User: What is the target?

Reply: It is a CatB-related O-acetyltransferase from Photobacterium, possibly just one domain of it. The site combines a helical stretch with neighbouring loops and carries both hydrophobic and positively charged side chains.

User: Here is the target sequence: MKKRKVLLSLKSRKKLKENGISLPKRSLFTRFKLPTEKIVIEQNCRVFKGHNLWSMGAFSYSHSQLPINISVGRYCSIANNVKTMGVNHPLQRFTTSSITYDKGIFPNISETLKIKEILPPPKTTIKNDVWIAENVLIKNGIVINDGAVIAANSVVTKDVPPYAVVGGSPAKIIKYRFPKEVVQELIQIEWWNYRWFDHKDLDLDLDIQAFISVFKELKNKEAIKYFYPQKITL

And here is the starting design, a 74-residue minibinder: DESLDELIDDFFDDYLEYGSDDDDDEDDEEKEEKKKEFRKLLRAVDKAGASGDEKKLRKAKKAFRKRFGKYLQD

Co-folded model of the target and the binder:
């Protein structure tokens, strides 16, 4: 996977701080690994660990060193020791050994071979309002949809549907956070696109059906504004 | 820039909190001098990084590590 390494200047760090974006403590001299394409980090993101950066939506945090071939939506909570799987070795070649596709793996031999490249790991997408508990292993290239929850110590090998709670190894659906009708309404309203936090009287522990009713009323009255985050492109 | 000093001071506050094994007897004058030294050394690293000169960057990083190395991770 093509990458770049970036030592962030003090000016860049000032801009990040002005947008509520924090990087791991003691990382002043870290050369962060980024994908070659530009990434966007929205306001109020917290990266607590690691030396990689990726596109990350507002009000998300990570306690894990995630790979650069990932994107993370808004309001995500990513606990410690969350990882993606390694490269898939070719099962249909005469050997699964990387000697057939990695020119540098055994320098005195593999550099003399006409290696046959494999596809790079596909991008993994974490959407909005996702909670990934600790010690989760994620297959490359899957989509973890809005509102999903991944239980601790899970191995996620397939896409996770919106608002599903999954767990196990391999992870399977345990339940949904809400009844189907409520899930469909939440998918439609996409509350993370709006400035709900301007409404200081909003009961944060409100029952979900009451929340949906309040949100729809605010939207119909044009009393809730669309959220246009501050952001940094790197 | 003076605008960067606020940011640098925040990093210095993190240094003080992170577990500097400072003597509790350190007074405000001693902390202020340490803070000035922190600013000077960190600005030198930043300037060297912007120059693209890897030798200057290594030298500036070494000077910072000698005085404030506990604050860094690799």
């Amino acid at each position: 996977m093509k990458k770049r390494k970036v030592l962030l200047s003090l000016k860049s760090r000032k801009k990040l701080k002005e947008n509520g974006i924090s990087l791991p403590k003691r990382s002043l001299f870290t050369r962060f690994k980024l994908p070659t394409e530009k990434i966007v980090i929205e306001q109020n993101c917290r990266v607590f660990k690691g030396h990689n950066l990726w596109s990350m939506g507002a009000f998300s945090y990570s306690h894990s060193q995630l790979p650069i071939n990932i994107s993370v939506g808004r309001y995500c909570s990513i606990a410690n020791n969350v990882k993606t799987m390694g490269v898939n070795h070719p099962l249909q070649r005469f050997t699964t050994s990387s000697i057939t596709y990695d020119k540098g793996i055994f320098p005195n031999i593999s550099e003399t071979l006409k290696i046959k490249e494999i596809l790079p790991p596909p991008k993994t997408t974490i959407k909005n309002d996702v909670w990934i508990a600790e010690n989760v292993l994620i297959k490359n290239g899957i989509v973890i949809n809005d509102g999903a929850v991944i239980a601790a110590n899970s191995v996620v090998t397939k896409d996770v549907p919106p608002y599903a709670v999954v767990g196990g190894s391999p992870a399977k659906i345990i339940k949904y956070r809400f009844p189907k009708e409520v899930v469909q309404e939440l998918i439609q309203i996409e509350w993370w696109n709006y400035r709900w936090f301007d409404h200081k009287d909003l009961d944060l522990d409100l029952d979900i059906q009451a929340f949906i009713s309040v949100f729809k009323e605010l939207k119909n009255k044009e009393a809730i504004k669309y959220f246009y985050p501050q952001k940094i492109t790197l | 820039d003076e605008s960067l000093d606020e940011l640098i001071d925040d990093f210095f506050d993190d240094y003080l909190e992170y577990g500097s094994d400072d003597d509790d007897d350190e007074d405000d004058e001693e902390k202020e001098e340490k803070k000035k030294e922190f600013r000077k050394l960190l600005r030198a690293v930043d300037k060297a990084g912007a120059s693209g000169d890897e030798k200057k960057l290594r030298k500036a990083k070494k000077a910072f590590r000698k005085r404030f190395g506990k604050y860094l991770q690799d």

Which residues form the site, and what kind of evidence do we have?

Reply: The target presents L10, K11, R13, K14 and K17 in helix, and L7, L8, S9, R26, S27, L28, F29, T30, R31 and H51 in loops. None of these binders has been made or assayed, so all structures and binding effects are computed. Each design is compared with the template, the best design up to that point.

User: What does F11V do in the binder's first helix?

Reply: It is expected to reduce affinity sharply. The binder's F11 lies against target R13 and L28, but with valine the complex can no longer be modelled reliably. A short, branched side chain probably cannot cover the surface that the ring does.

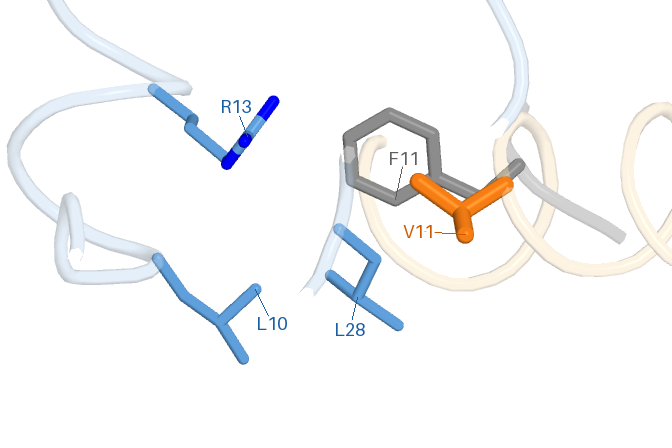
F11V beside target L10, R13 and L28, with the old side chain gray, the new one orange and target residues blue. These views use one predicted model apiece and draw its polar contacts as dashes; the text goes by what most predictions agree on, which may be fewer bonds.

User: And F64V, in the third helix?

Reply: This change is expected to reduce affinity. Valine still touches target F29, as phenylalanine does, but binder Y18 loses its hold on target R26 and binder L42 leaves target L10. The larger ring may help seat the rest of the binder.

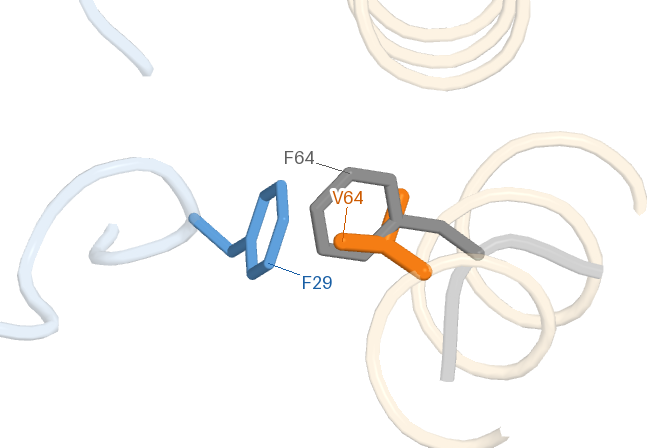
F64V with target F29.

User: What about L72G, in the loop at the binder's end?

Reply: L72G is expected to enhance affinity, and it enters the template. Leucine touches target F29 and makes a backbone hydrogen bond to target R26, whereas glycine bonds backbone to backbone with F29. Its flexibility plausibly allows this pairing, which seems to outweigh losing the contacts of binder Y71 with target L28 and binder Q73 with target R26.

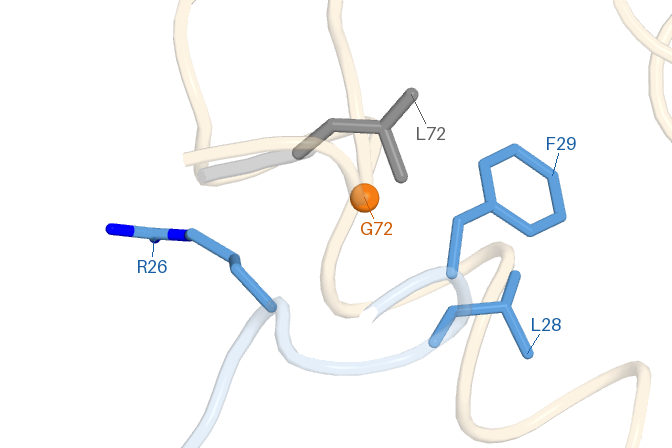
L72G with target R26, L28 and F29.

User: How does K61L, in the third helix, compare?

Reply: Affinity is expected to rise, so this change is kept too. The lysine touches target F29 but puts a positive charge near target R31. Leucine keeps the hydrophobic contact and presumably relieves the repulsion. Binder D74 also gains a backbone hydrogen bond to target H51.

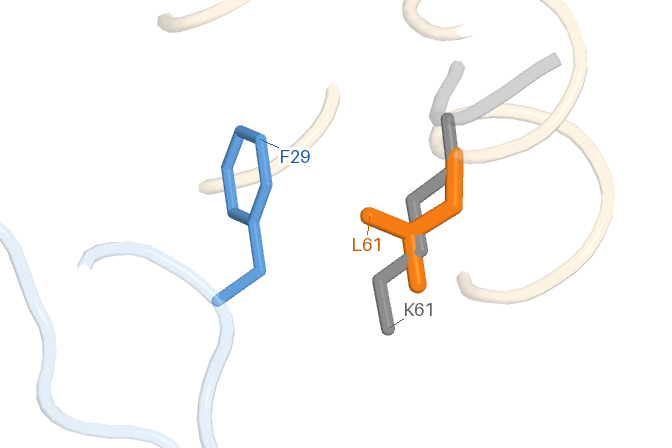
K61L with target F29.

User: What if I8K in the first helix is combined with F64H?

Reply: The pair is expected to reduce affinity. Binder positions 8 and 64 still touch target L10 and F29 respectively, while the bond from binder D74 to target H51 disappears. Both changes put more polar groups against hydrophobic partners, a likely cost, but their shares cannot be separated.

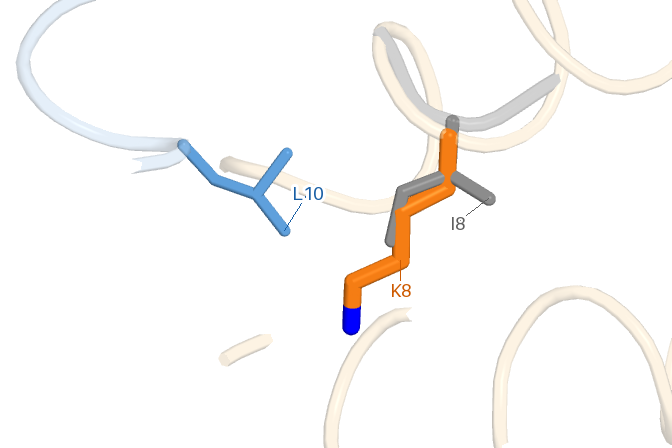
I8K with target L10.

User: What about L42R in the second helix with E54I in the third?

Reply: A large drop in affinity is expected, and no dependable binding arrangement emerges. In the template, binder L42 nestles among target L10, L28 and F29, and binder E54 forms a salt bridge with target R31. Pushing a charge into that hydrophobic cluster, removing the bridge, or both could be responsible.

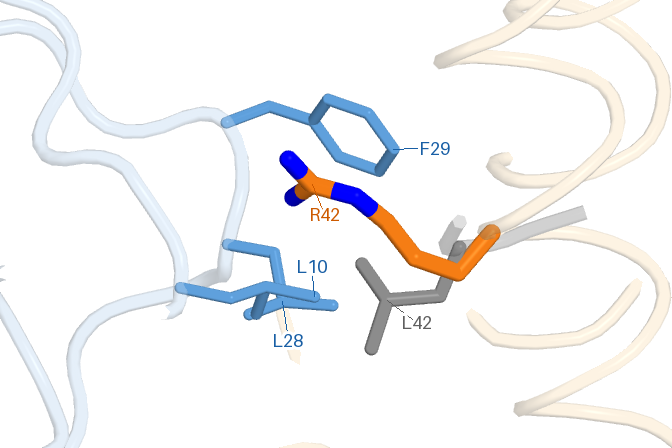
L42R with target L10, L28 and F29.

User: How does F11Y fare alongside G49N, in the second helix?

Reply: Together they are expected to enhance affinity, and both join the template. Tyrosine retains the ring's contacts with target R13 and L28 and adds a hydrogen bond to R13. Where glycine has no consistent partner, asparagine rests against target L7 and hydrogen-bonds to its backbone. This design alone cannot say which matters more.

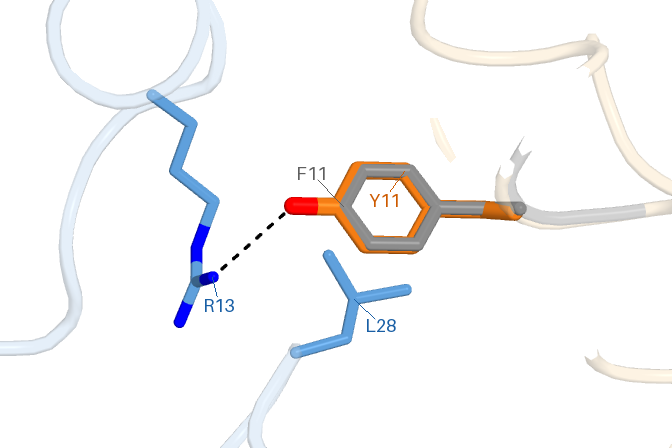
F11Y with target R13 and L28.

User: And L4F, early in the first helix, with F64L?

Reply: These are expected to reduce affinity greatly. Binder F4 adds target K11 to the leucine's partners, L10 and K14, and binder L64 still meets target F29. However, binder L42 and V45 both lose F29, and a salt bridge that the template makes between binder D14 and target R26 breaks. The binder may be sitting differently, through either change.

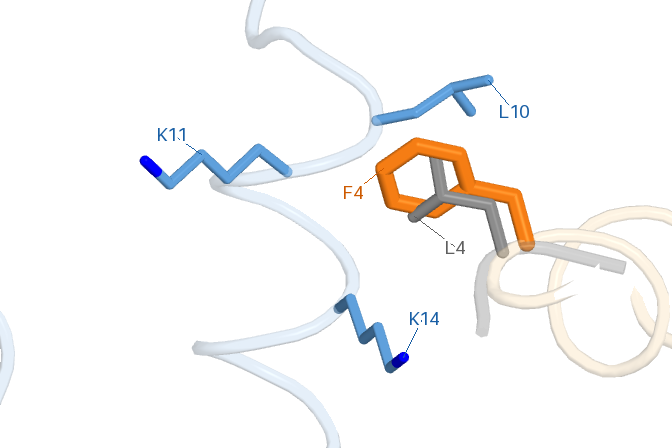
L4F with target L10, K11 and K14.

User: What happens with Y11W?

Reply: Lower affinity is expected. Tryptophan keeps target R13 and L28 and reaches target L10, but the hydrogen bond to R13 goes, and binder L7 loses its own contact with L10. The double ring may be too bulky here and displace its neighbour.

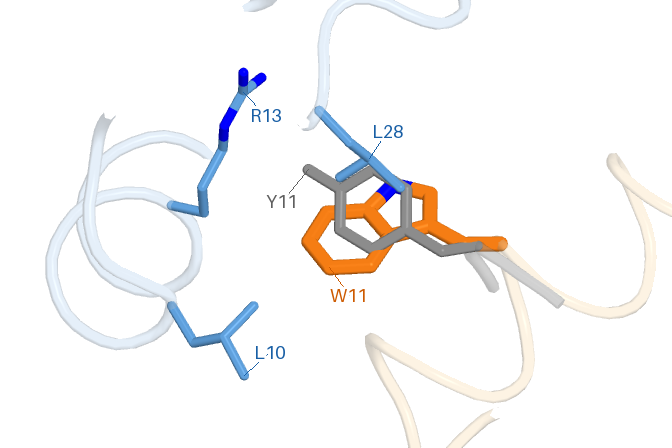
Y11W with target L10, R13 and L28.

User: And Y11F?

Reply: Affinity is expected to stay about the same, so the template keeps tyrosine. Phenylalanine covers target R13 and L28 without the hydrogen bond, suggesting that the ring matters more than the hydroxyl. It also points to G49N as the likelier source of the earlier pair's predicted gain.

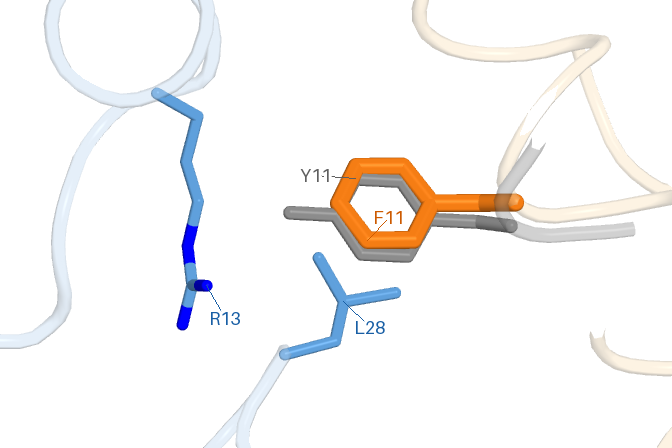
Y11F with target R13 and L28.

User: What does E17D do in the first helix?

Reply: It is expected to leave affinity essentially unchanged, and it is not adopted. Either acid only grazes target R26, so shortening the side chain while keeping its charge probably alters little.

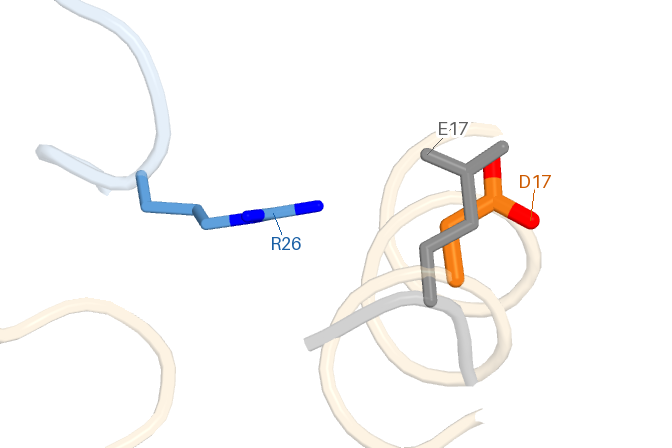
E17D with target R26.

User: What about S3R in the first helix with D46I in the second?

Reply: This design is expected to reduce affinity severely, and its placement on the target becomes uncertain. In the template, binder S3 touches target K14, while binder D46 lies against target L10 and hydrogen-bonds to its backbone. Arginine could repel K14, and isoleucine's side chain cannot make that bond. Neither explanation is isolated.

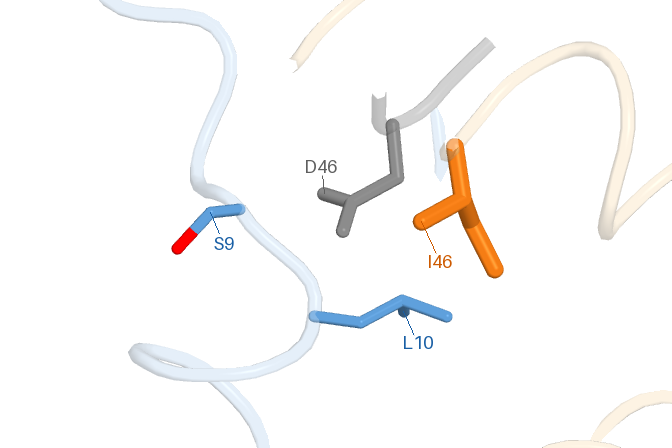
D46I with target S9 and L10.

User: How does Y11R compare?

Reply: Much weaker affinity is expected. Arginine still reaches target L28 but loses both the hydrogen bond and the packing with target R13. It replaces a ring with a positive charge beside another arginine, so repulsion is a plausible cause.

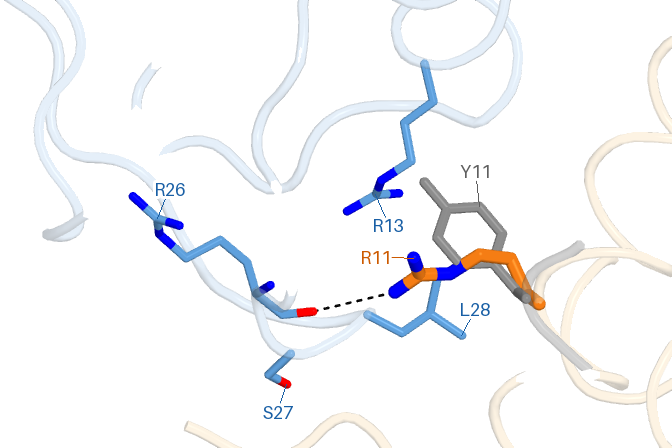
Y11R with target R13, R26, S27 and L28.

User: And Y11V together with N49F?

Reply: The combination is expected to reduce affinity steeply, with no trustworthy model of the complex. It removes the tyrosine that meets target R13 and L28 and the asparagine that bonds to the backbone of target L7. Valine at binder position 11 has a similar effect alone in the starting design, so this says little about N49F.

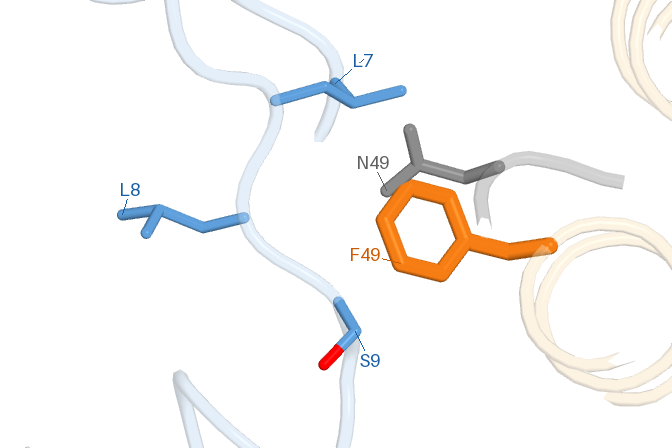
N49F with target L7, L8 and S9.

User: What about L42I with Q73D, in the binder's end loop?

Reply: No appreciable shift in affinity is expected, and the template stands. Isoleucine keeps target L10 and L28 but loses F29. Binder Q73 rests on target F29, whereas aspartate only brushes F29 and R26. Both changes appear tolerable, unless their effects offset each other.

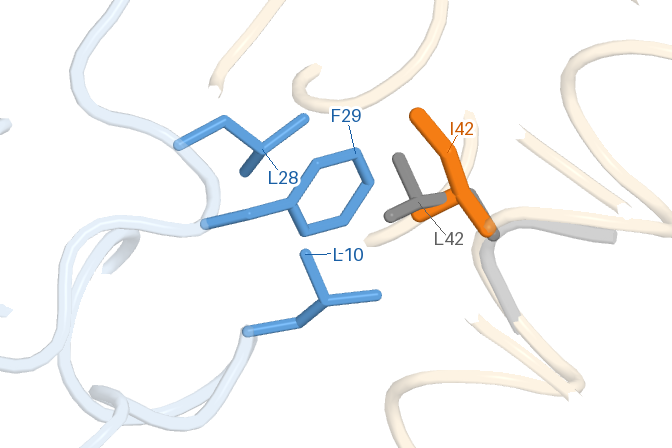
L42I with target L10, L28 and F29.

User: What if the binder has L7K, in its first helix, and L42M?

Reply: Affinity is expected to fall substantially. Binder L7 spans target L10, R13 and K14, but lysine keeps only R13, and methionine at 42 holds target L28 and F29 while losing L10. Binder L4 also leaves target K14, and binder D14 and Y18 leave target R26, though binder D74 gains a hydrogen bond to target S27. Uncovering L10 and adding positive charge to a basic patch may both contribute.

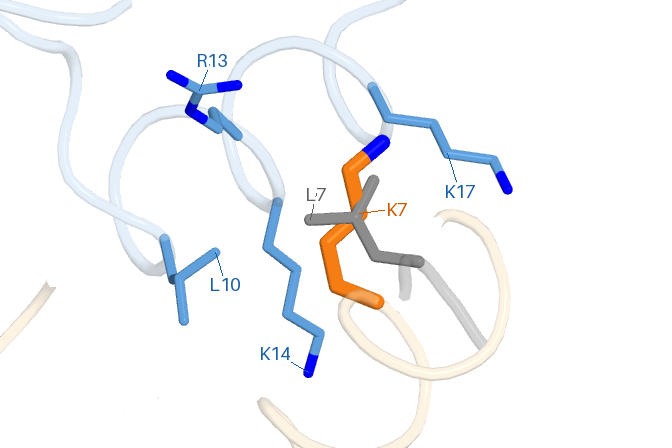
L7K with target L10, R13, K14 and K17.

User: How does V45W fare in the second helix?

Reply: It is expected to have little effect on affinity, so valine stays. Tryptophan preserves the contact with target F29 and extends to target L7. There seems to be room for it, but the contacts do not explain why the extra reach brings no predicted gain.

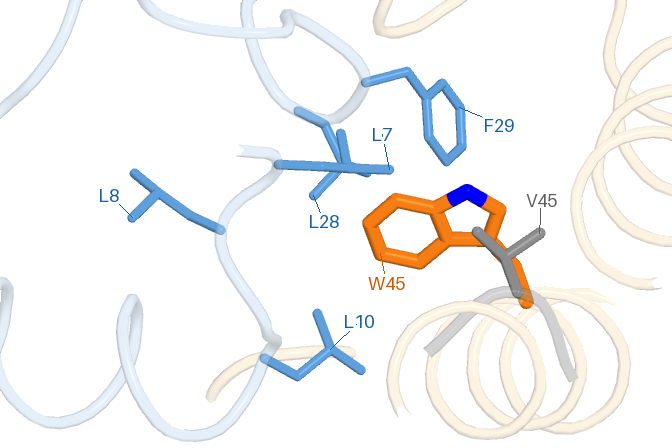
V45W with target L7, L8, L10, L28 and F29.

User: And D14Y, in the first helix?

Reply: D14Y is expected to reduce affinity. The aspartate's salt bridge with target R26 gives way to tyrosine lying against target K25 and R26. Binder Y18 and Y71 both lose R26, although Y71 picks up target L28. The charge pair probably holds R26 where those rings can meet it.

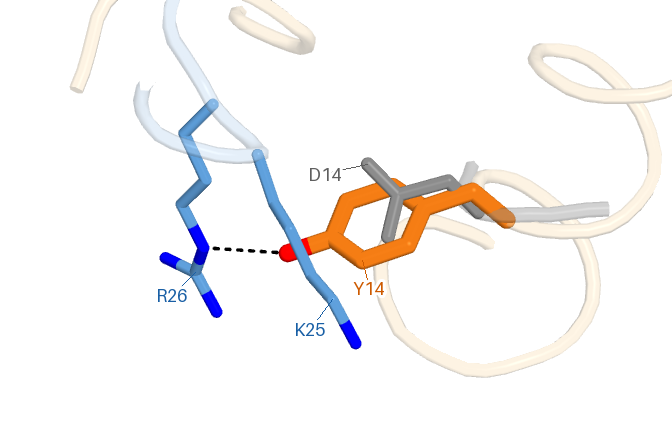
D14Y with target K25 and R26.

User: Which design comes out best overall?

Reply: The template carrying L72G, K61L, F11Y and G49N. It is expected to have much higher affinity than the start, and its interface is predicted with confidence.

Its sequence is: DESLDELIDDYFDDYLEYGSDDDDDEDDEEKEEKKKEFRKLLRAVDKANASGDEKKLRKALKAFRKRFGKYGQD

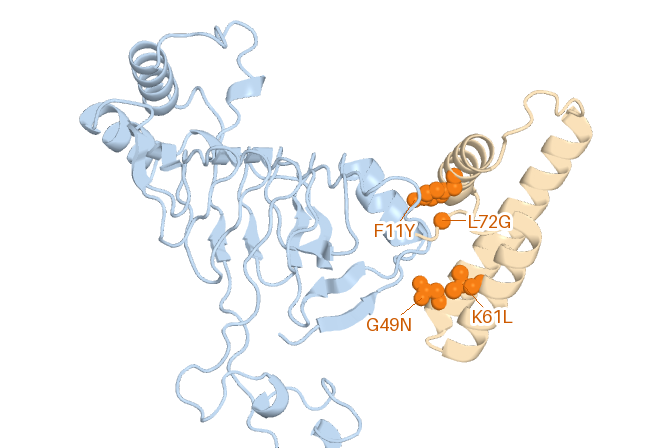
The whole final complex, with the target pale blue, the binder pale orange and side chains that differ from the start as orange spheres.

User: So what does this target want from a binder?

Reply: The predictions favor hydrophobic cover for target L10, L28 and F29, supplied by binder L4, L7, I8, L42, V45, L61 and F64. Binder position 11, against target R13 and L28, does best with a single aromatic ring, tyrosine or phenylalanine. Position 64 does best with phenylalanine among the residues tried, while 45 accepts tryptophan and 42 appears to accept isoleucine.

Around that core, they favor contacts with the target's backbone, from binder N49 to target L7 and from binder G72 to target F29, along with an acid at binder 14 for target R26. The best design also retains binder D46 on the backbone of target L10, and binder D10 and E54 paired with target K17 and R31, though none of these is changed in isolation.

The predictions argue against valine, tryptophan or arginine at binder 11, valine at 64, tyrosine at 14, and lysine at 61, close to target R31. Positive charges at binder 3, 7, 8 and 42 also look best avoided, with the caution that each appears only alongside another change.